Scientist: The target is the type II secretion system protein E domain-containing protein from Enterobacterales.
Target sequence: MIDLTGVYHKRCVVLSTLHTNSAAGAVTRLRDMGVEPFLLATSLLGVMAQRLVRKLCPQCRRPVTAGAEEPLPAGSQFFRPGGCPACNFTGYRGRTAIHELLLVDDPLRSAILHGEDEAGMTQRLGGATLYQNGLERVLAGITSLEEVTRVTRRS
Starting binder, 77 residues: DDDKTETYLLLLLDENGKVIATLIVVEEVDEDDDNDLEARKERYENFIKNIMEALKDFLEKNKDKYKKITIKILPAQ

The two are predicted to dock like this:
Amino acid sequence: MIDLTGVYHKRCVVLSTLHTNSAAGAVTRLRDMGVEPFLLATSLLGVMAQRLVRKLCPQCRRPVTAGAEEPLPAGSQFFRPGGCPACNFTGYRGRTAIHELLLVDDPLRSAILHGEDEAGMTQRLGGATLYQNGLERVLAGITSLEEVTRVTRRS
Amino acid sequence: DDDKTETYLLLLLDENGKVIATLIVVEEVDEDDDNDLEARKERYENFIKNIMEALKDFLEKNKDKYKKITIKILPAQ
């Protein structure tokens, strides 16, 4: 039986001062705030990170078929932004999230226990799942390759 | 760049209240949505959906070990 009884914001002080947008940064901040490294290392399943991408305007998005140059299965349909009055000619309306789960493995657990800095822990974490999650959204016609590349730094 | 991030610590607890796992969640939020009740509700629903998706494999592998698993969401300290 799985019971979700923890309440988002209800019993917790939201600490706006923990401003980090990376998995390693979150681990480092918790350690700096006095969370015992052993407890953190042994109980931490992973880090889920979320980034925002703009959604394609449904009224003017333009269908395109993926060729050999695109990081999509050849022949797949995807969309590019157009531009119309409904989107103030940007090609986009609204935002959606893409996410990744970065699981703690034995090397990362050891790094946490031994107090490695953010740079050392970042090298052990990958971003490939964020990119793949983003590509799923591209194939669904929700966002563009340009947006996914922007937030994942794939130029 | 109007966006900000919020960081949460999820505690997974067994039926006795013992921590069996944790998950750190970093969420990029759109500050413009704070005054829109419908946008905030959708953000919360997506947050929960993404958490359950992220935990799916862990919960499947451990469902027989525990009678009940409780998920608590805390801001990171």
């Amino acid at each position: 039986m799985i019971d979700l009884t923890g309440v988002y914001h209800k019993r917790c002080v939201v600490l706006s001062t923990l401003h980090t947008n990376s998995a390693a940064g979150a681990v480092t901040r918790l350690r700096d705030m006095g969370v015992e490294p052993f407890l953190l290392a042994t109980s931490l399943l992973g880090v889920m990170a979320q980034r925002l991408v703009r959604k394609l305007c449904p009224q003017c998005r333009r269908p395109v078929t993926a060729g050999a140059e695109e990081p999509l299965p050849a022949g797949s349909q995807f969309f590019r932004p157009g531009g119309c009055p409904a989107c103030n000619f940007t090609g986009y309306r609204g935002r959606t999230a893409i996410h990744e789960l970065l699981l703690v493995d034995d090397p990362l657990r050891s790094a946490i226990l031994h107090g490695e800095d953010e740079a050392g822990m970042t090298q052990r974490l990958g971003g490939a799942t964020l990119y793949q999650n983003g590509l799923e959204r591209v194939l669904a016609g929700i966002t563009s390759l340009e947006e996914v590349t922007r937030v994942t730094r794939r130029s | 760049d109007d966006d900000k991030t919020e960081t949460y610590l999820l505690l997974l607890l067994d039926e006795n209240g013992k921590v069996i796992a944790t998950l750190i969640v970093v969420e990029e939020v759109d500050e413009d949505d704070d005054n829109d009740l419908e946008a905030r509700k959708e953000r919360y629903e997506n947050f929960i959906k993404n958490i359950m998706e992220a935990l799916k494999d862990f919960l499947e592998k451990n469902k027989d070990k525990y009678k009940k698993i409780t998920i608590k969401i805390l801001p990171a300290q």
Structures and binding outcomes alike are computed here, each call resting on a modelled interface and none on a measurement.

Scientist: The first variant puts tryptophan in place of Lys72 and tyrosine in place of Leu74, both on the binder's third strand. The starting design has no reliable modelled placement, so I can't say what either old residue touches. What's the effect on binding to the target?

Colleague: Negative, by prediction. The variant has no trustworthy placement either, so no contact explains the drop. The starting design remains the working design.

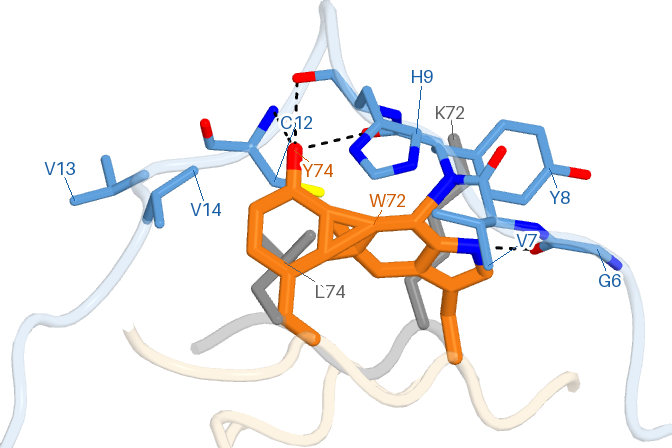
Tryptophan in place of Lys72 and tyrosine in place of Leu74, with old side chains gray, new ones orange and target residues, including Val7, Tyr8 and His9, blue. Throughout, dashed lines are the polar contacts of just the one model drawn; a bond that most other predictions lack is treated as absent in the text.

Scientist: Next, three edits together: glutamate in place of Ile24 on strand 2, glutamine in place of Phe47 on helix 1, and lysine in place of Pro75 on strand 3. The old contacts are still unknown. Does this improve binding to the target?

Colleague: No, the prediction is that it makes binding worse. Two of the edits swap a greasy side chain for a polar or charged one, which may hurt, but without a dependable pose that is only a guess. The starting design stays.

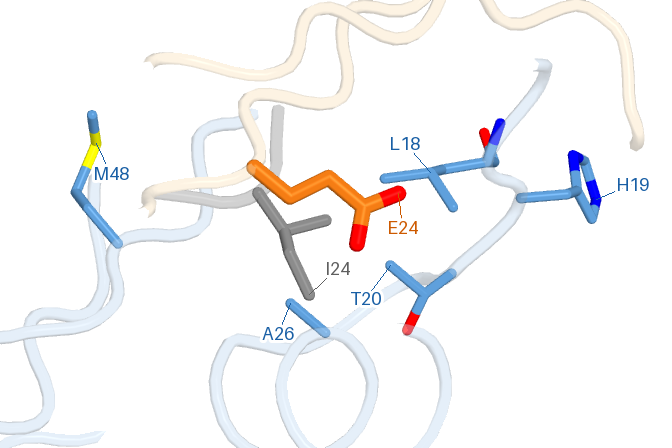
Glutamate in place of Ile24, with the old binder laid onto the new pose, near the target's Leu18, His19, Thr20, Ala26 and Met48.

Scientist: Now a single edit on helix 1: isoleucine in place of Asn46, whose contacts are equally unclear. What would you expect if it were tested against the target?

Colleague: Expect stronger binding, probably. Now the model gives contacts: Ile46 rests against the target's Leu52, Arg95, Thr96 and Ala97. A greasy side chain likely suits Leu52 and Ala97 better than a polar asparagine does. Ile46 is carried forward.

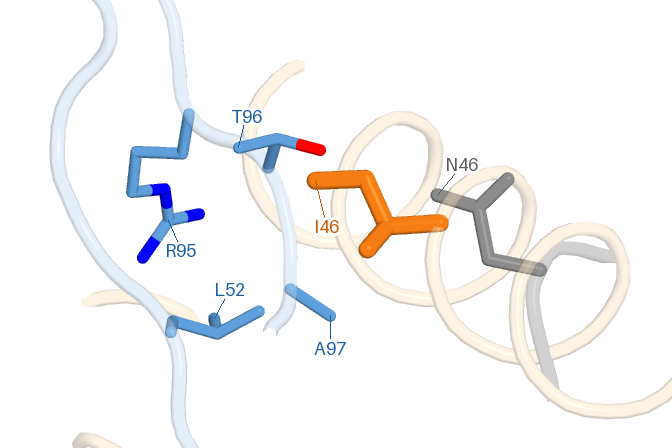
Isoleucine in place of Asn46, beside the target's Leu52, Arg95, Thr96 and Ala97.

Scientist: Further along that helix, Ala54 touches the target's Leu101. With respect to the target, is the variant with phenylalanine in place of Ala54 predicted to be an improvement on the working design?

Colleague: Yes, an improvement. Phe54 keeps Leu101 and adds the target's Leu103, probably because the larger side chain can cover more greasy surface. The pose shifts, and the binder's Asn50 loses its packing against the target's Gln50. Phe54 joins the working design.

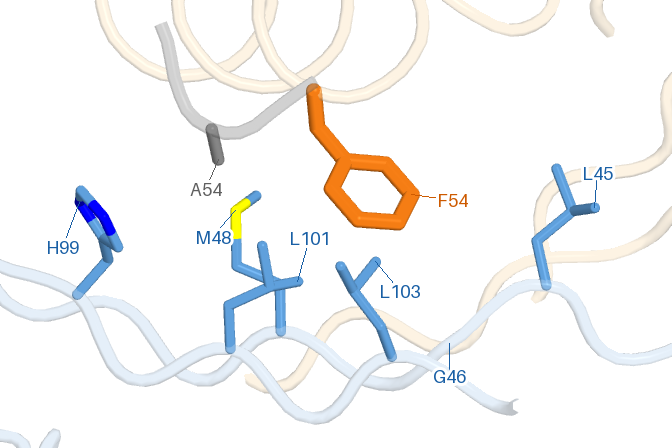
Phenylalanine in place of Ala54, near the target's Met48, His99, Leu101 and Leu103.

Scientist: Three edits next. Leucine replaces Val26, which pairs through its backbone with the target's Met48 and Gln50. Asparagine replaces Glu27, which hydrogen-bonds to Gln50. Glutamate replaces Asp30, a loop residue with no steady contact. Would that be a gain or a loss for binding to the target?

Colleague: A gain, as modelled. Leu26 keeps the backbone pairing and packs against the target's Ala26, Val47 and Ala49. Asn27 keeps its hydrogen bond, and Glu30 forms a salt bridge with Arg150. The pose also shifts: the binder's Phe47 gains contacts with Gln50 and Leu52, while Val25, Glu42 and Ile71 each lose one. Added greasy contact and paired charges may both help, but the edits can't be ranked. All three are kept.

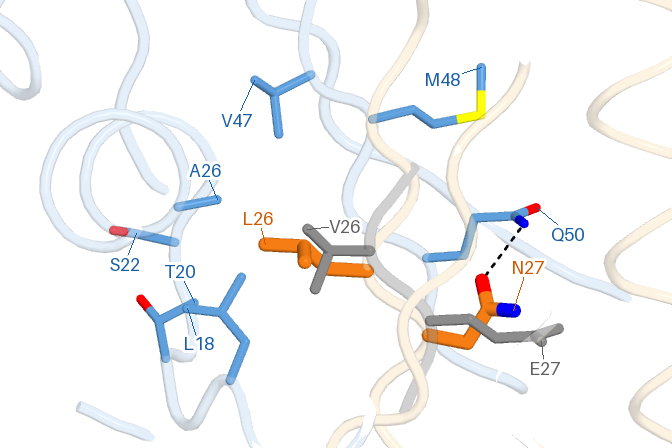
Leucine in place of Val26 and asparagine in place of Glu27, near the target's Ala26, Val47, Met48 and Gln50.

Scientist: Consider isoleucine in place of Leu13, which has no steady contact, with methionine in place of Leu26, which packs on the target's Ala26, Val47 and Ala49. Describe the binding consequence.

Colleague: None, or close to it, by prediction. Met26 keeps the old contacts and the backbone pairing, and adds Thr20 and Ser22. Leucine and methionine are both greasy and similar in size, which probably explains the tie. Leu13 and Leu26 stay in the working design.

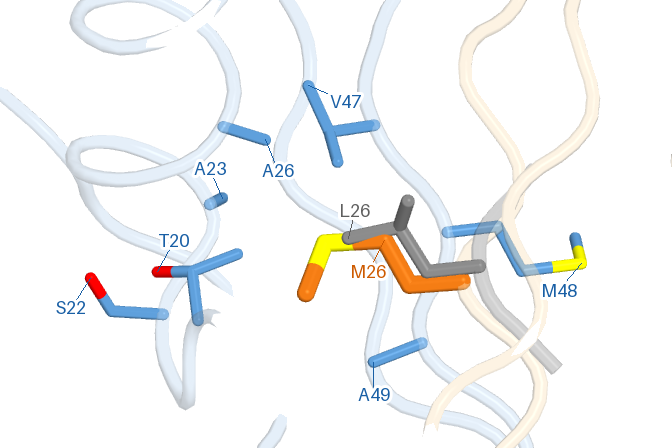
Methionine in place of Leu26, near the target's Thr20, Ser22, Ala26, Val47 and Ala49.

Scientist: Three edits fall on strand 2. Arginine replaces Leu23, which packs on the target's Gly46. Valine replaces Ile24, which packs on Leu30, Leu44 and Val47 and pairs by backbone with Gly46 and Met48. Lysine replaces Glu28, which has a salt bridge with Arg51 and backbone pairing with Gln50. What's the effect?

Colleague: Negative, and strongly so in the prediction. No dependable pose survives. Lysine would bring positive charge where the acid had met Arg51, a likely problem, though the three edits can't be separated. The working design is unchanged.

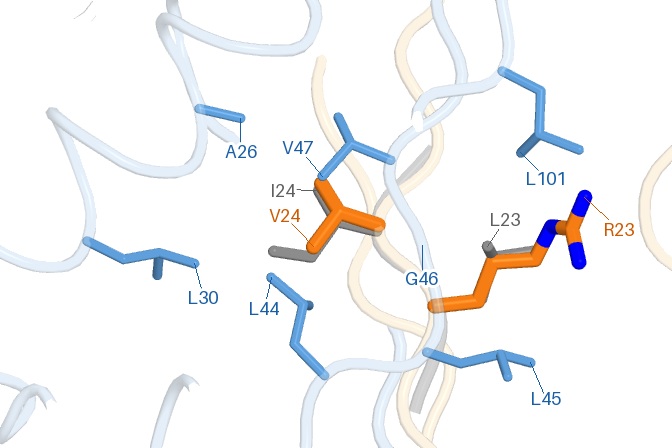
Arginine in place of Leu23 and valine in place of Ile24, near the target's Leu30, Leu44, Gly46 and Val47.

Scientist: Take phenylalanine in place of Leu9 on strand 1, which has no steady contact, plus leucine in place of Ala21 on strand 2, which only grazes the target's Ser43 and Leu45. Does the pair improve binding to the target?

Colleague: Yes, according to the model. Phe9 now packs on the target's Leu15, and Leu21 packs on Leu45. Both new side chains are larger and greasy, which probably suits those leucines; their shares are unknown. After a shift in pose, the binder's Leu23 also reaches Val47, and its Asn50 hydrogen-bonds to Arg137. Both edits are carried forward.

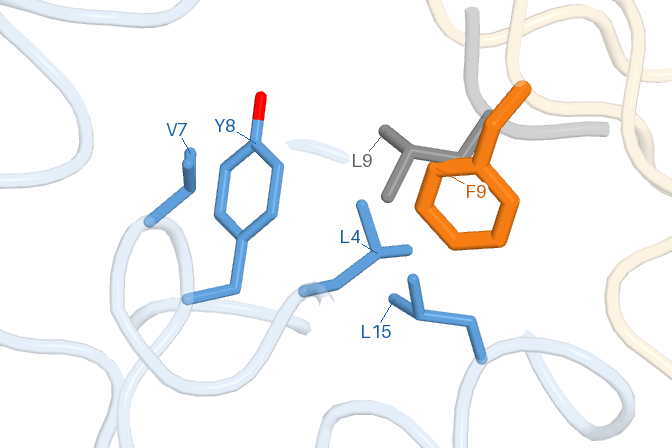
Phenylalanine in place of Leu9, near the target's Leu4, Val7, Tyr8 and Leu15.

Scientist: A single edit: methionine in place of Phe47. The phenylalanine packs on the target's Gln50, Arg51, Leu52 and Ala97, and its backbone hydrogen-bonds to Gln50. What would you expect?

Colleague: Expect much weaker binding, likely. Met47 keeps only a faint touch on Gln50, and the binder's Asn50 loses both Ala97 and Arg137. Methionine is greasy too, so losing the aromatic ring is the likelier problem. Phe47 stays.

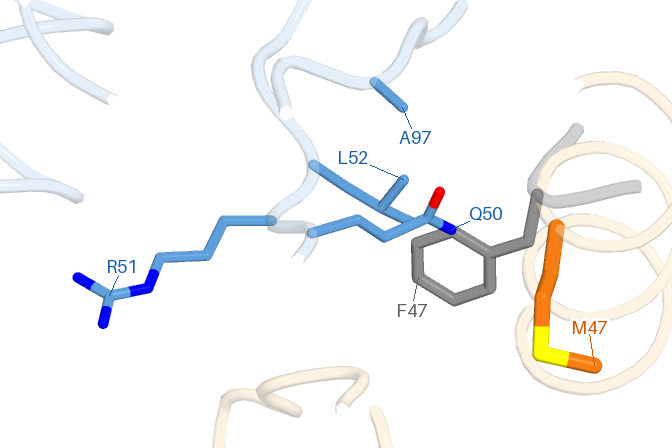
Methionine in place of Phe47, near the target's Gln50, Arg51, Leu52 and Ala97.

Scientist: Next, valine in place of Thr5 on strand 1, which lightly meets the target's Thr20, and lysine in place of Ile20 on strand 2, which lightly meets Ser43. Would you kindly let me know whether this variant is predicted to improve on the working design?

Colleague: Yes, an improvement. Val5 packs on Thr20 and Asn21, while Lys20 touches Ser43 no more than before. Elsewhere, the binder's Leu21 gains Ser43 and its Leu74 gains Leu15, though its Arg43 now sits near Arg95, like charge by like. Valine's greasier side chain may help, but the edits came together. Both are kept.

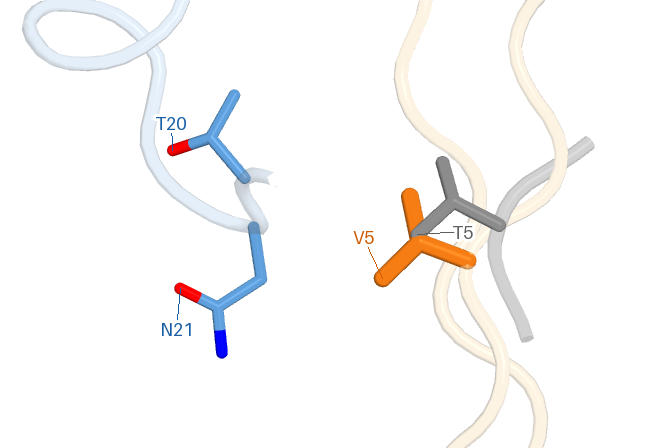
Valine in place of Thr5, near the target's Thr20 and Asn21.

Scientist: Now glutamine in place of Leu23, which packs on the target's Gly46 and Val47, and valine in place of the binder's Asn50, which hydrogen-bonds to Gln50, His99 and Arg137 and packs on Ala97. Would that be a gain or a loss?

Colleague: A loss, and a large one in the prediction, with no trustworthy pose left. Valine's side chain can't form hydrogen bonds, so those of Asn50 are probably missed; the glutamine may also contribute. Neither edit is kept.

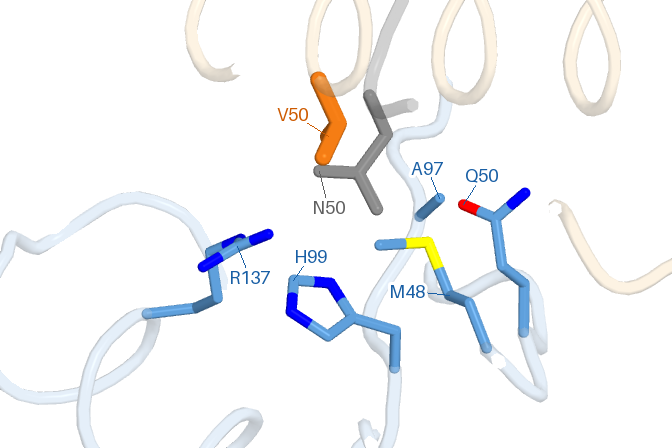
Valine in place of the binder's Asn50, laid onto the earlier design's pose, near the target's Gln50, Ala97, His99 and Arg137.

Scientist: Three more: glutamate in place of Val5, which packs on Thr20 and Asn21; phenylalanine in place of Leu23, on Gly46 and Val47; and asparagine in place of Gln77, a loop residue paired by backbone with the target's Leu15. Describe the consequence.

Colleague: Decline, by prediction. Glu5 hydrogen-bonds to the backbone of Leu18 and His19, and Phe23 spreads over Leu45, Gly46, Val47, Met48 and Leu101. Asn77, however, has no steady contact. The lost pairing may matter, but the contacts don't settle which edit costs most. The working design stands.

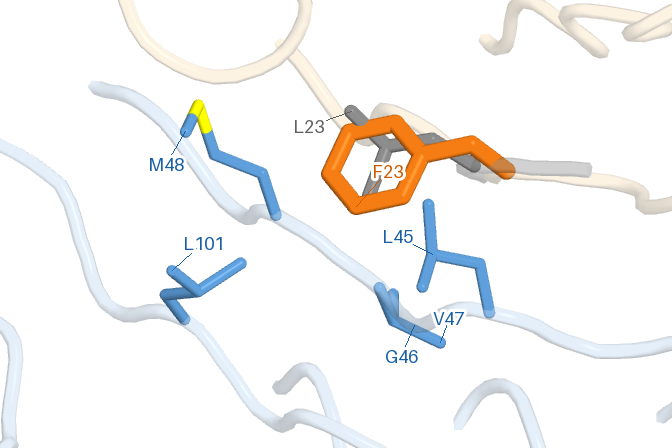
Phenylalanine in place of Leu23, near the target's Leu45, Gly46, Val47, Met48 and Leu101.

Scientist: Try methionine alone in place of Leu23, with the same Gly46 and Val47 contacts at stake. What's the effect?

Colleague: Neutral, as computed. Met23 packs on the target's Met48 instead, and the binder's Thr22, Ile51 and Phe54 pick up contacts with Tyr8, Met48 and Leu103. One greasy side chain replaces another of similar size, which probably accounts for the tie. Leu23 stays.

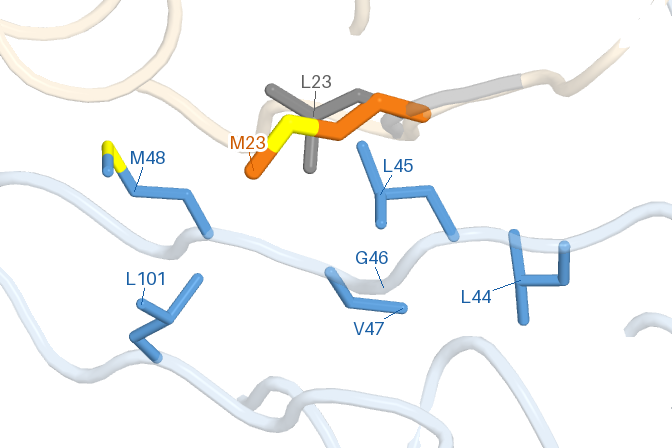
Methionine in place of Leu23, near the target's Gly46, Val47 and Met48.

Scientist: Another trio: histidine in place of Leu12, which grazes the target's Leu45; valine in place of the binder's Asn50, with its hydrogen bonds to Gln50, His99 and Arg137; and phenylalanine in place of Ile51, which grazes Met48 and Gln50. Does it improve binding?

Colleague: No, the model makes binding much worse, and the pose is no longer dependable. Losing Asn50's hydrogen bonds is again a plausible cause, but not an isolated one. All three old residues remain.

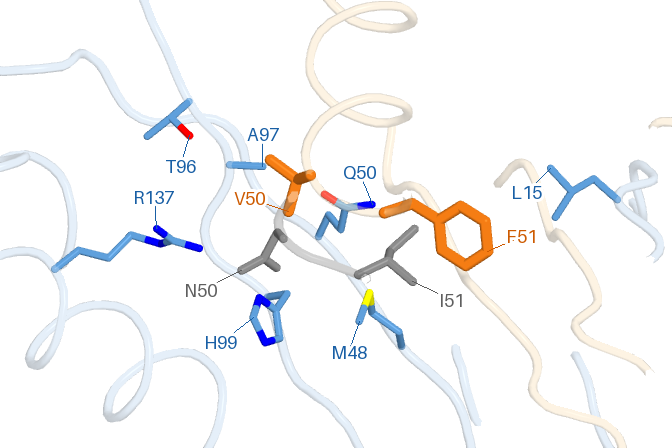
Valine in place of the binder's Asn50 and phenylalanine in place of Ile51, near the target's Met48, Gln50, His99 and Arg137.

Scientist: Next, valine in place of Thr7, which skims Ser16, Thr17 and Leu18; glutamate in place of Ile24, which packs on Leu18, Leu44 and Val47 and pairs by backbone with Gly46 and Met48; and arginine in place of Pro75, which has no steady contact. What would you expect?

Colleague: Expect much weaker binding, likely, with no reliable pose. A charged glutamate probably fits poorly among Leu18, Leu44 and Val47, though the other edits may share the blame. The working design is unchanged.

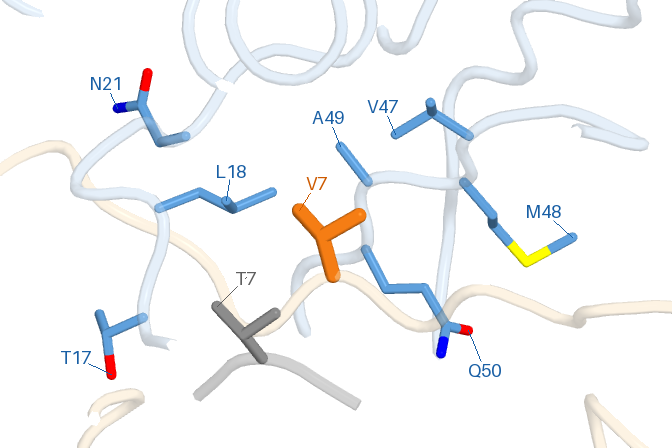
Valine in place of Thr7, laid onto the earlier design's pose, near the target's Thr17 and Leu18.

Scientist: Now glutamate in place of Asp33, which has a salt bridge with Arg95; glutamine in place of the binder's Asn50, with the contacts already described; and phenylalanine in place of Leu55, which grazes Leu45. Is this variant predicted to improve on the working design?

Colleague: No, a step backward. Glu33 keeps the salt bridge and Phe55 packs on Leu45, but Gln50 keeps only His99 of its three hydrogen-bonding partners. The longer side chain may fit less well there, though the binder's Val5 also loses Thr20. None of these edits is kept.

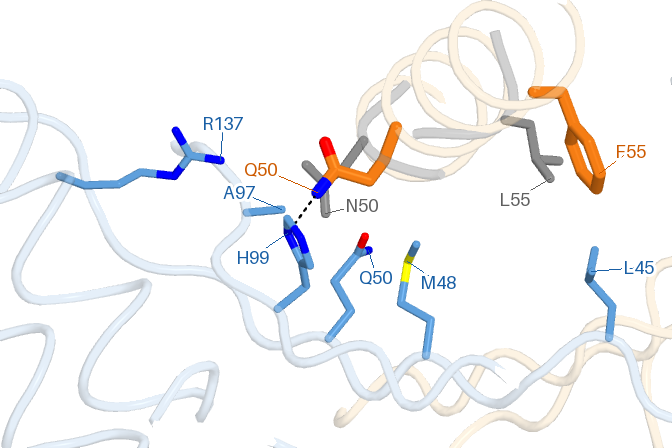
Glutamine in place of the binder's Asn50 and phenylalanine in place of Leu55, near the target's Leu45, Gln50, His99 and Arg137.

Scientist: Then isoleucine in place of Phe9, which packs on Leu15, with histidine in place of Leu23, which packs on Gly46 and Val47. A gain or a loss?

Colleague: A loss, predicted to be large, with no dependable pose. Histidine is more polar than leucine and may suit that patch poorly, but the isoleucine can't be cleared. Phe9 and Leu23 stay.

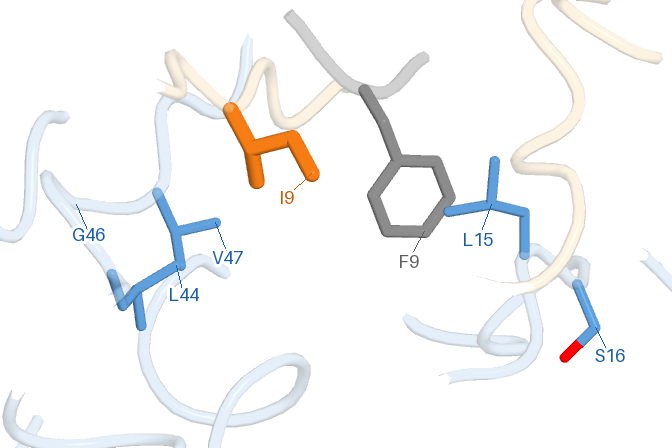
Isoleucine in place of Phe9, laid onto the earlier design's pose, near the target's Leu15 and Ser16.

Scientist: Finally, arginine in place of Phe54, which packs on Met48 and Leu101, and valine in place of Ala76, a loop residue packed on Ser16. Describe the consequence.

Colleague: Decline, and a steep one by prediction. Arg54 packs on Met48 and His99 but sits near Arg137, where two positive charges probably repel. Val76 loses Ser16, and the pose shifts, so the blame may be shared. Neither edit is kept.

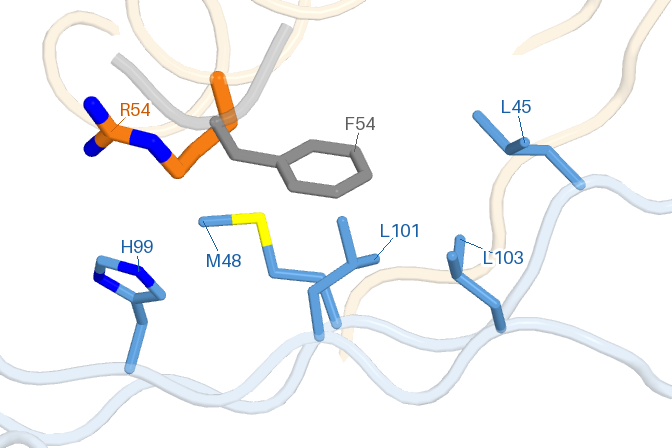
Arginine in place of Phe54, near the target's Met48, His99, Leu101 and Leu103.

Scientist: So which design is best overall?

Colleague: The working design that gained Val5 and Lys20. It is predicted to bind far better than the start, with a confident modelled interface.
Final design: DDDKVETYFLLLLDENGKVKLTLIVLNEVEEDDDNDLEARKERYEIFIKNIMEFLKDFLEKNKDKYKKITIKILPAQ

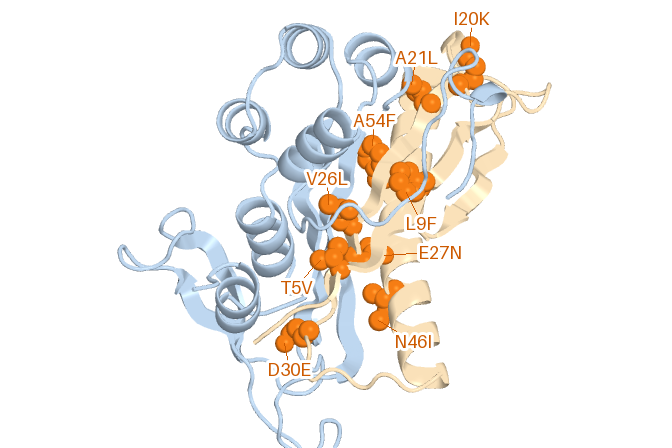
The whole final complex, target pale blue and binder pale orange, with side chains that differ from the start shown as orange spheres.

Scientist: What does this target want from a binder?

Colleague: The predictions favor a greasy strand 2 beside a helix that mixes greasy and polar contacts. On the strand, Leu23 and Ile24 cover Gly46, Val47 and the nearby leucines. Methionine is tolerated at 23, while every variant with a polar or charged residue at 23 or 24 fares worse, always in company. Leucine or methionine serves at 26.

Scientist: And on the helix?

Colleague: Phe47 is the clearest need, since methionine alone costs a lot. Ile46 and Phe54 each help as single edits. Asn50 seems best left alone: variants with valine or glutamine there all decline, though never as single edits.

Scientist: What about the edges and the charges?

Colleague: Val5, Phe9 and Leu21 add greasy contact, but each arrived with a partner, so their separate worth is unproven. Acids at 28, 30 and 33 meet the target's arginines at 51, 150 and 95. The predictions favor keeping acids there, and avoiding new positive charge near Arg51 or Arg137.